# A two-helix minibinder against a bacterial DUF721 protein

The surface covered by this binder begins at an extended stretch near the target's N terminus, runs along helices that display both hydrophobic and charged side chains, and ends beside a short strand. The target is a bacterial DUF721 domain-containing protein, and the binder is a 70-residue minibinder with two helices joined by a loop.

Target sequence: MEKVLYTDFVTTESLVGVLLEKKEIKKAITRNNLYKFWGKIAGEKFAKRSKPYSMMTGGVMVVACENAIVAQELTLRKNQLLAKFEPYLKSLKLNVKDLRFDPKKWIAESE

Starting design: SREIARLKQQIRNFNAELVRKFNSFAAQPKRAGGSPKADARILKNMMKAIARHKRLVKETRAKIARVEAQ

Folding the sequences together gives this model.
């Protein structure tokens, strides 16, 4: 496979197509899309105070929350959020059955 | 010609460089908790590497075409 990628006639697009199959690259792209979609679902009030964090076994997505109040408010809306999120999750080929909102996973980012 | 062979080797070297950069992006340690800014930086750097590769290959193929036209 790498020998074919090193030929002088391969196009940049063809080479990139093969390189994007790497698992860590696909994961980074999926996470970037997931953050964007969550921002749309959570709305202005929660988009900057929560973010997808990880996937647990059993199809549970953990969402990091700024504090316990945010986590509680999102938990009350969990079924609505899952329903809105479902078409986006399907497009990313993610099987998510439940959301867990965890205030202990929050790491603030510099802006 | 020897010059054309050299230029074709340059293209193969550019391909290998892009492969090494993608392997480096794939090997970077993730920050705990997932970081939107870190993920965006990886994607930005990937796009830069792709654009550089496309430019260098285009320029080198143009040189090959000029040599072949002589």
């Amino acid at each position: 496979m790498e020998k074919v990628l090193y030929t002088d006639f391969v196009t940049t697009e063809s080479l990139v197509g093969v390189l994007l199959e790497k698992k860590e690259i696909k994961k980074a792209i999926t996470r970037n899309n997931l953050y964007k979609f969550w921002g749309k679902i959570a709305g202005e009030k929660f988009a900057k105070r929560s973010k997808p964090y990880s996937m647990m076994t059993g199809g549970v997505m953990v969402v990091a929350c700024e504090n316990a109040i945010v986590a509680q408010e999102l938990t009350l809306r969990k079924n609505q959020l899952l329903a809105k999120f479902e078409p986006y999750l399907k497009s990313l080929k993610l099987n998510v059955k439940d959301l867990r909102f965890d205030p202990k996973k929050w790491i603030a980012e510099s802006e | 010609s020897r010059e054309i062979a050299r230029l074709k080797q340059q293209i193969r070297n550019f391909n290998a460089e892009l492969v090494r950069k993608f392997n480096s992006f794939a090997a970077q340690p993730k920050r705990a908790g997932g970081s939107p800014k870190a993920d965006a930086r990886i994607l930005k750097n990937m796009m830069k590497a792709i654009a550089r590769h496309k430019r260098l290959v285009k320029e080198t193929r143009a040189k090959i075409a000029r040599v072949e036209a002589q």

Each variant makes one substitution in the working design, the best so far, and is compared with it. All structures and outcomes are computed rather than measured, with each predicted complex judged at its binding interface.

## The start of the second helix

P36K makes the modelled interaction much stronger. Binder Pro36, at the start of the second helix, lies against target Tyr35, Lys51 and Glu109. Lysine keeps Tyr35, packs against strand residues Pro52 and Tyr53, and forms a backbone-to-backbone hydrogen bond with Tyr53. Nearby, binder Gly34 gains backbone hydrogen bonds to target Tyr35 and Met55, while the binder's hydrogen bonds to Glu109 disappear.

Proline has a constrained backbone and no amide hydrogen, so replacing it plausibly lets this segment settle against the strand. Binder Lys30 also ceases to sit near the like charge of target Lys27. P36K enters the working design.

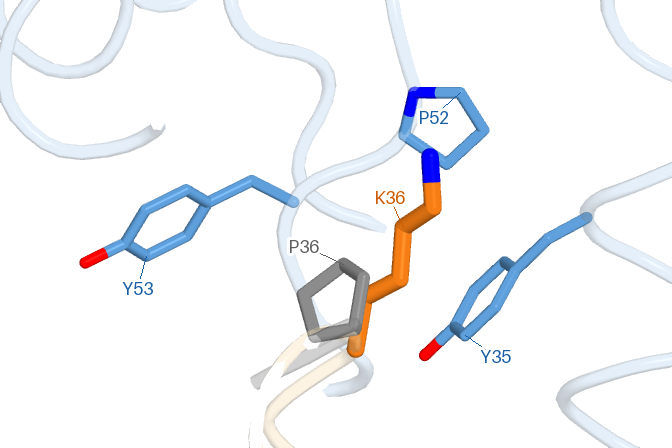
P36K near target Tyr35, Pro52 and Tyr53, with the old binder laid onto the new pose, the old side chain gray, the new one orange and target residues blue. These views use one predicted model apiece and draw its polar contacts as dashes; some don't hold up in repeat predictions, and the text doesn't count them.

## Along the target's helical face

A26V is predicted to be deleterious. Binder Ala26, in the first helix, rests on target Ile25, and valine adds Lys22 and Glu24 to that contact. Those additions do not explain the loss, but a β-branched residue is less comfortable in a helix and may crowd a spot that suits a methyl group.

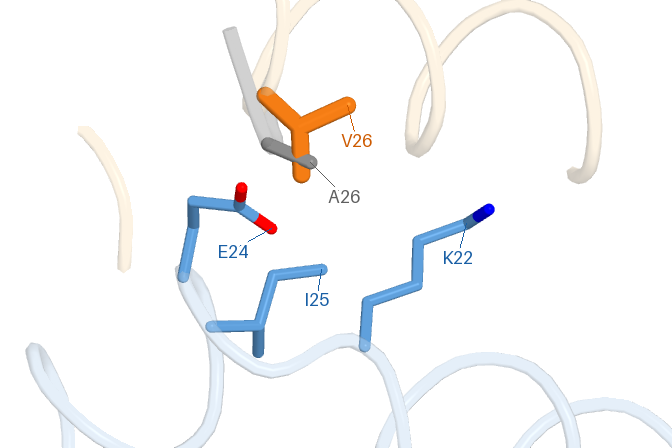
A26V with target Lys22, Glu24 and Ile25.

L43H also scores below the working design. From the second helix, binder Leu43 packs against target Ile29 and Asn32, whereas histidine only grazes Asn32. Binder Met46 picks up Ile29, but Phe22 loses target Ile25. A flat, polar ring is probably a poor replacement for leucine on this partly hydrophobic surface.

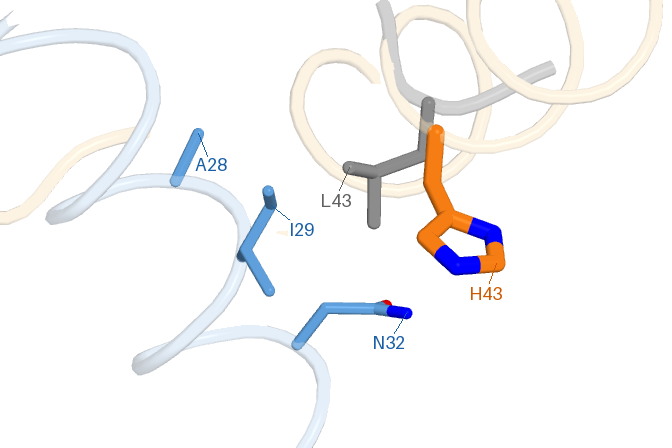
L43H with target Ala28, Ile29 and Asn32.

## The N-terminal edge

K8N is predicted to be neutral. Binder Lys8, early in the first helix, leans on target Asp8, and the shorter asparagine makes no lasting contact. The lysine therefore seems to contribute little, perhaps because binder Arg12 already supplies a salt bridge to that aspartate. Lys8 stays.

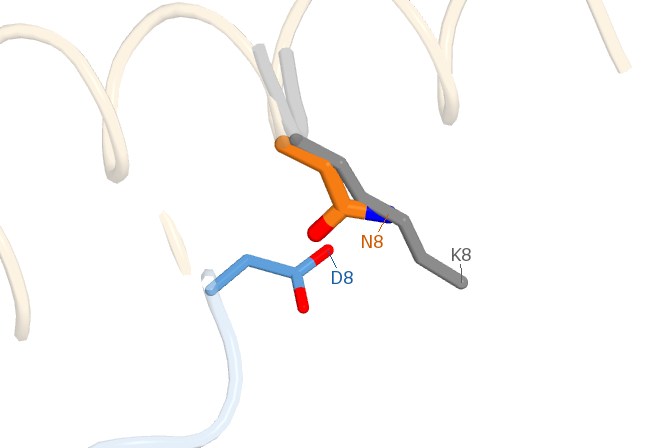
K8N beside target Asp8.

## The connecting loop

With S35I, the modelled interaction gets much weaker. Binder Ser35 only brushes target Tyr53 and Ser54, while isoleucine packs against Arg31. Its neighbours lose their hold: binder Gly34 gives up its hydrogen bonds to target Tyr35 and Met55, and Lys36 leaves Pro52. The bulky, branched side chain appears to disturb the loop, so a residue with little contact of its own can still matter.

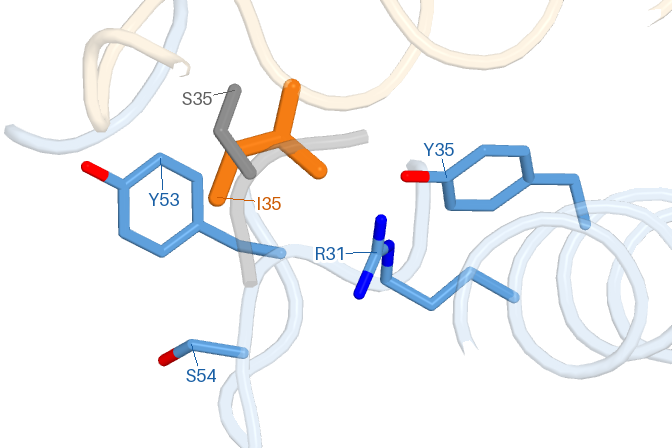
S35I with target Arg31, Tyr35, Tyr53 and Ser54.

## The leucine patch

L18R scores far below the working design. Binder Leu18, midway along the first helix, nestles against target Leu15 and Leu19. With arginine, the complex cannot be placed reliably, so no new contacts can be described. The likely cause is the cost of burying a long, charged side chain among leucines.

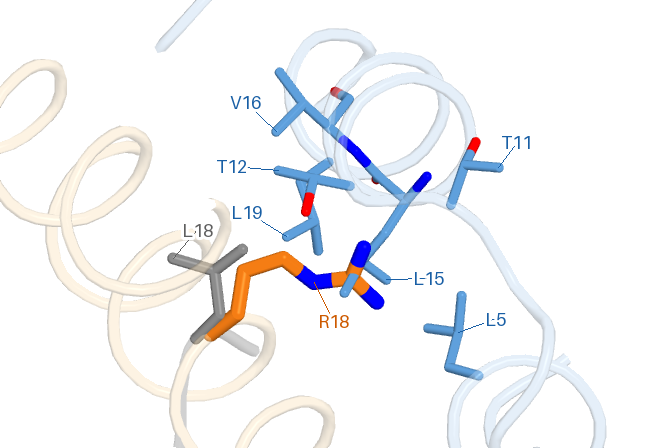
L18R laid onto the earlier design's pose, with target Leu5, Thr11, Thr12, Leu15, Val16 and Leu19.

L18F is predicted to be strongly deleterious too. Phenylalanine retains target Leu15 and Leu19 and adds Val16, while binder Met46 loses Ile25. A new salt bridge from binder Lys37 to target Glu111 does not compensate. Since this ring is hydrophobic, the two variants together suggest that position 18 needs leucine's size and shape as well as its nonpolar character.

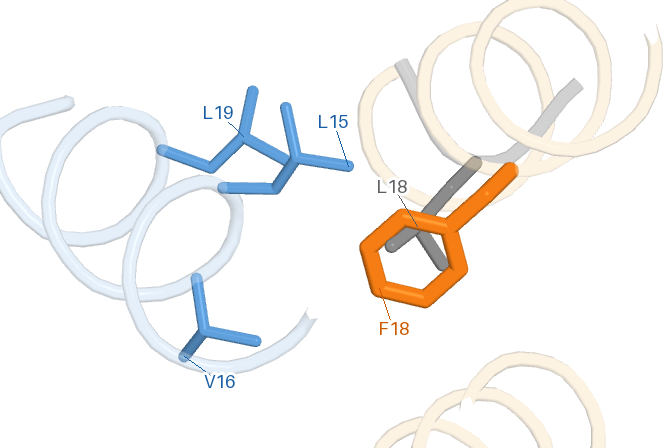
L18F with target Leu15, Val16 and Leu19.

## Around target Arg31 and the strand

D39S greatly weakens the modelled interaction. Binder Asp39, early in the second helix, packs against target Ala28 and forms a salt bridge with Arg31. Serine makes only glancing contact with these residues and with Asn32 and Tyr35, and binder Leu43 slips off target Ile29. Losing both the charge pair and the packing probably accounts for the large drop.

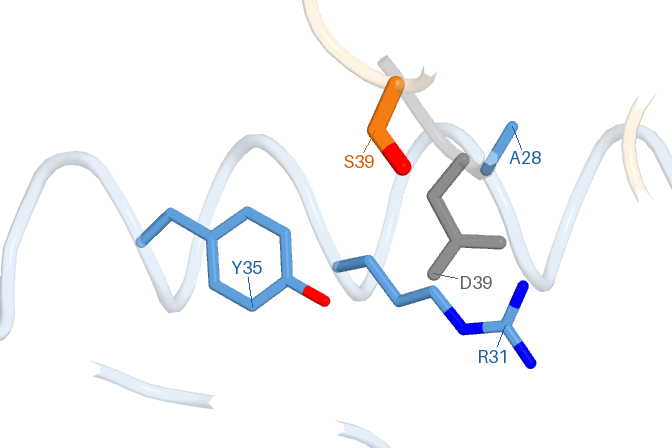
D39S with target Ala28, Arg31 and Tyr35.

K36F scores below the working design. Phenylalanine preserves lysine's contacts with target Tyr35, Pro52 and Tyr53, including the backbone hydrogen bond, and spreads onto Arg31, Ser54, Met55 and Met61. Binder Gly34 loses its hydrogen bond to Tyr35. The contacts give no clear explanation, though a slender, flexible chain may fit here more easily than either a proline or an aromatic ring.

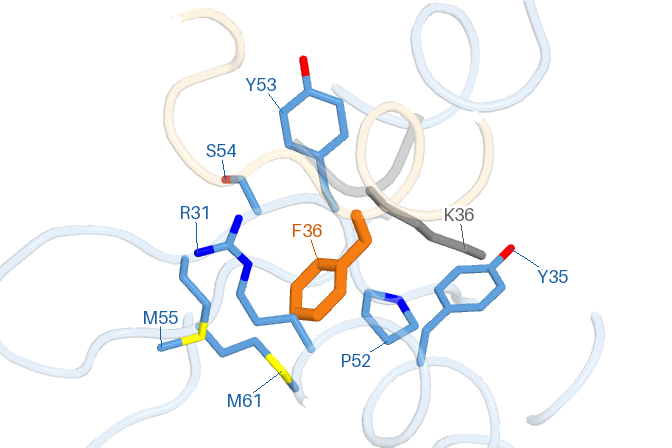
K36F with target Arg31, Tyr35, Pro52, Tyr53, Ser54, Met55 and Met61.

## Beside target Asp8

K8Q leaves the modelled interaction about the same. Glutamine rests on target Asp8 as lysine does, but carries no charge. Taken with the asparagine variant, this suggests that neither the charge nor the contact at binder position 8 matters much, and lysine is retained.

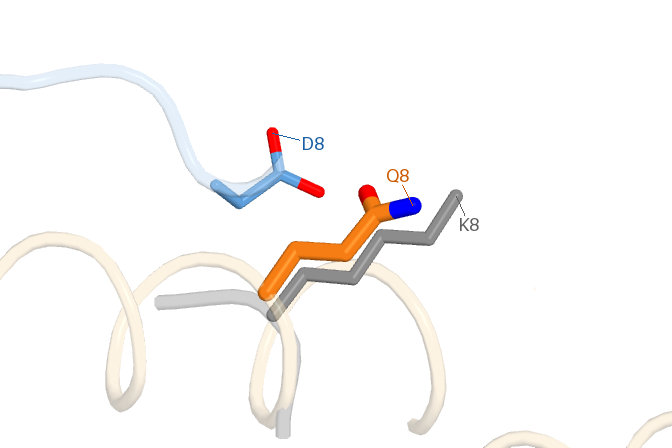
K8Q beside target Asp8.

## The middle of the interface

F22E is predicted to be highly deleterious. Binder Phe22, one helical turn beyond Leu18, covers target Leu19 and Ile25. The glutamate variant yields no dependable model of the complex. Target Lys22 is nearby, but any attraction to it presumably cannot repay removing the ring and placing a carboxylate against hydrophobic side chains.

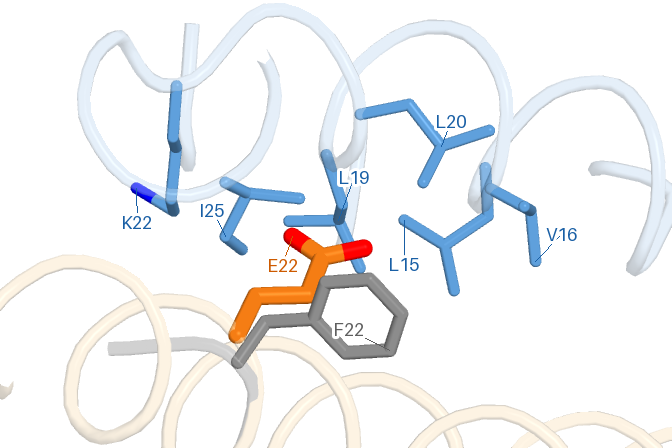
F22E laid onto the earlier design's pose, with target Leu15, Val16, Leu19, Leu20, Lys22 and Ile25.

With D39L, the modelled interaction gets weaker. Leucine packs against target Ala28, Arg31, Asn32 and Tyr35 but cannot form aspartate's salt bridge. The loop region also shifts: binder Gly34 trades its hydrogen bond with target Met55 for one with Lys51, and Lys36 leaves Pro52. The penalty is smaller than with serine, suggesting that packing partly makes up for the missing charge. Asp39 remains.

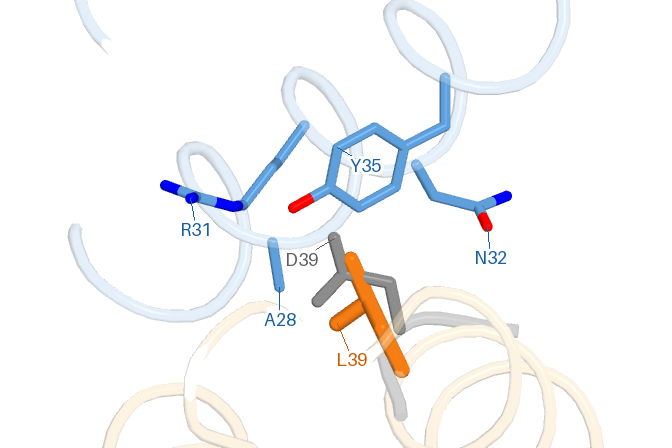
D39L with target Ala28, Arg31, Asn32 and Tyr35, the old binder laid onto the new pose.

## The end of the first helix

P29L strengthens the modelled interaction. Binder Pro29, near the end of the first helix, makes only slight contact with target Glu24 and Arg31, whereas leucine lies against Glu24, Ile25 and Ala28. Elsewhere, binder Phe22, Met46 and Arg61 gain packing on target Lys22, Leu20 and Phe9, respectively, although Gly34 loses its bond to Tyr35 and Asp39 leaves Ala28.

Leucine probably helps by extending the hydrophobic cover over target Ile25, and it may suit the helix better than proline. P29L joins P36K in the working design.

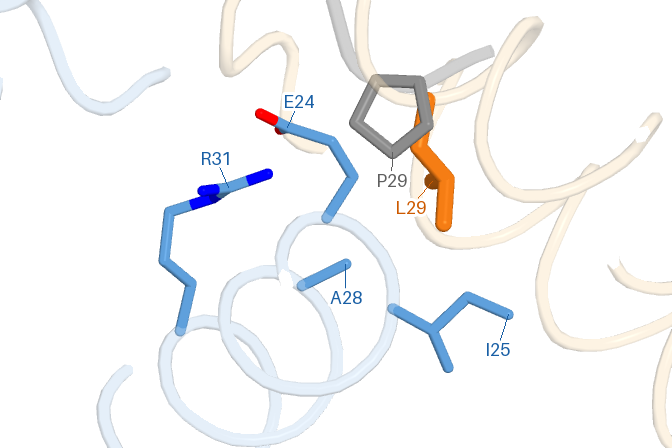
P29L with target Glu24, Ile25, Ala28 and Arg31.

## The polar rim

N23D is predicted to make no appreciable difference. Binder Asn23, in the first helix, hydrogen-bonds to target Lys22, and aspartate turns this into a salt bridge. Water competes for exposed charges, which may be why the ion pair offers no advantage. The working design keeps asparagine.

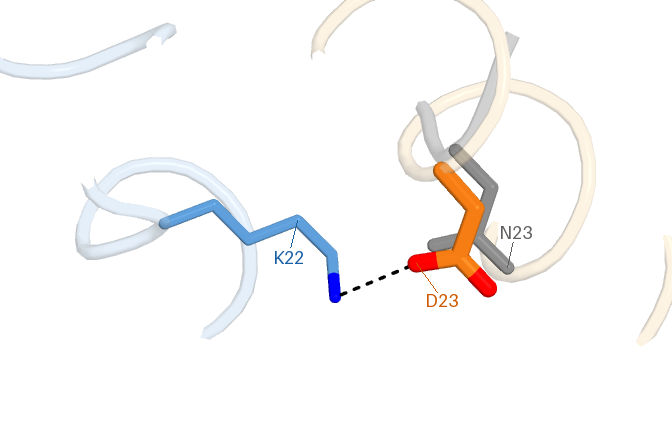
N23D beside target Lys22.

K54R scores about level with the working design. Like lysine, arginine at this second-helix position packs against target Thr12 and forms a salt bridge with Glu13. Binder Arg61 loses a hydrogen bond to the backbone of target Phe9, with no evident cost. Either long, positive side chain seems adequate, and Lys54 stays.

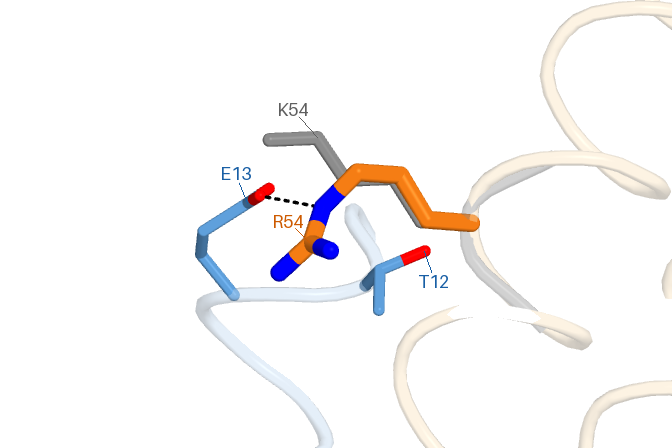
K54R with target Thr12 and Glu13.

## The loop beside target Met55

G34S scores below the working design. Binder Gly34 pairs its backbone with that of target Met55. Serine preserves this bond, packs against Met55 and Arg31, and adds a hydrogen bond to Arg31. Nothing in those contacts accounts for the decline, but the loop may need backbone angles that glycine adopts more easily.

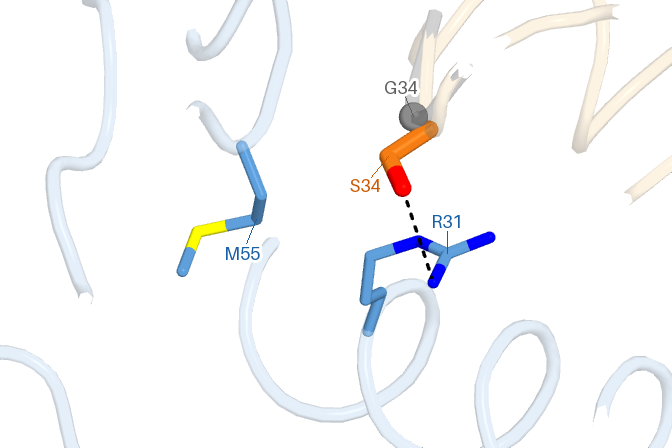
G34S with target Arg31 and Met55.

## Along the second helix

For M46I, the predicted effect is neutral. Binder Met46 spans target Leu20 and Ile25, while isoleucine keeps only Ile25. Binder Phe22 takes up the contact with Leu20, which may offset the shorter reach, and Arg61 loses its contacts with target Phe9. Methionine is retained.

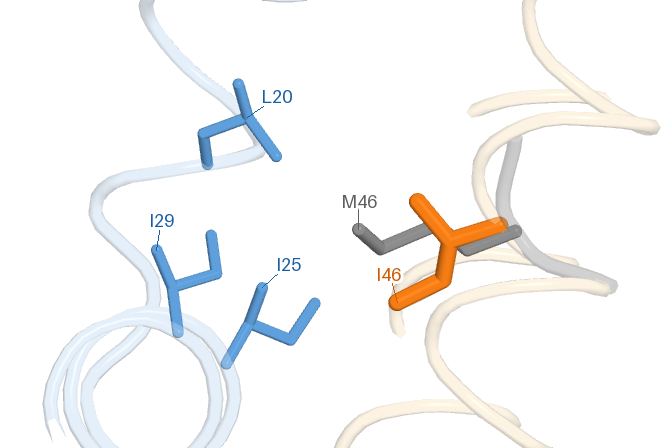
M46I with target Leu20, Ile25 and Ile29.

V57I leaves the modelled interaction essentially unchanged. Binder Val57 has no persistent contact with the target, and isoleucine just reaches Thr12. The extra carbon probably buries too little surface to matter, and the substitution is not adopted.

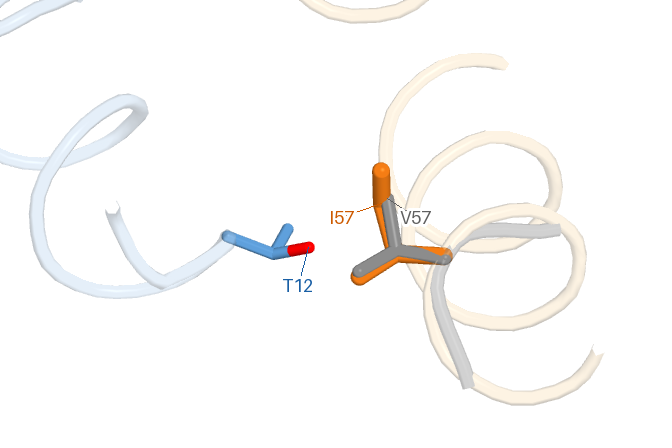
V57I near target Thr12.

A49S is predicted to be neutral as well. Neither alanine nor serine at binder position 49 makes sustained contact with the target, so the added hydroxyl has no apparent partner there. Ala49 stays.

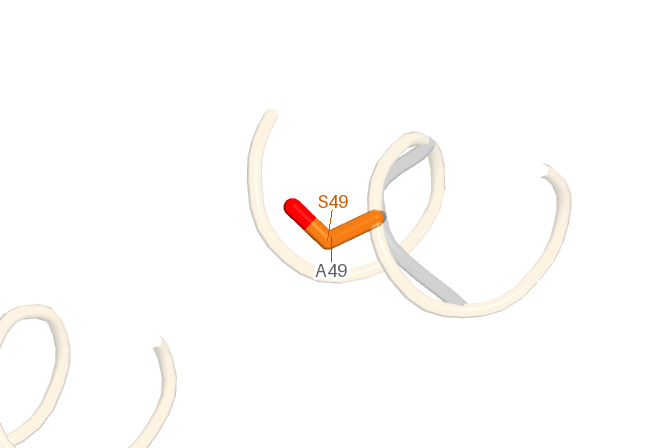
A49S, with no target residue close enough to be drawn.

## The interface as a whole

The best design overall is P29L+P36K. It scores far above the starting design, and its interface is predicted with confidence.

Final design: SREIARLKQQIRNFNAELVRKFNSFAAQLKRAGGSKKADARILKNMMKAIARHKRLVKETRAKIARVEAQ

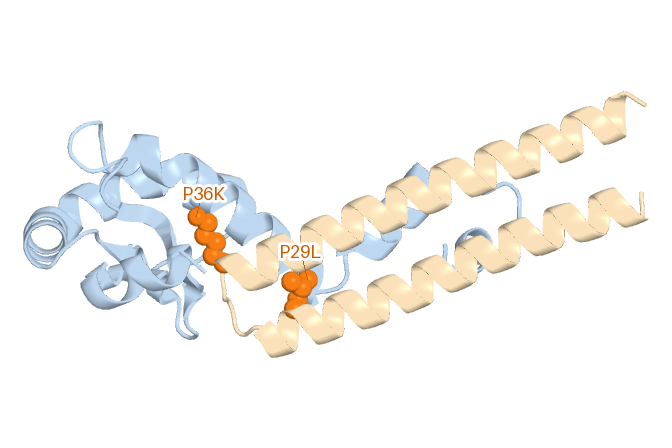
The whole final complex, with the target pale blue, the binder pale orange and the side chains that differ from the start as orange spheres.

The predictions favor a closely fitted hydrophobic centre over target Leu15, Leu19, Ile25 and Ile29. This means leucine at binder positions 18 and 43, phenylalanine at 22, a small alanine at 26, and leucine at 29 to extend the cover. Position 46 accepts methionine or isoleucine.

Near the target's strand, they favor glycine at 34, a small serine at 35 and lysine at 36, an arrangement that allows backbone hydrogen bonds to target Met55 and Tyr53. Binder Asp39 supplies the preferred negative charge opposite target Arg31. The rim is more tolerant, accepting several polar residues at 8, asparagine or aspartate at 23, and lysine or arginine at 54. Binder Arg12, Asn15, His53 and Arg61 make polar contacts with the target's N-terminal region, but their importance is untested.

The changes to avoid, on these predictions, are charged or polar groups in the hydrophobic centre, extra bulk at 18, 26, 34 or 35, proline at 29 or 36, phenylalanine at 36, and loss of the carboxylate at 39. On this surface, touching more target residues is no guarantee of stronger predicted binding.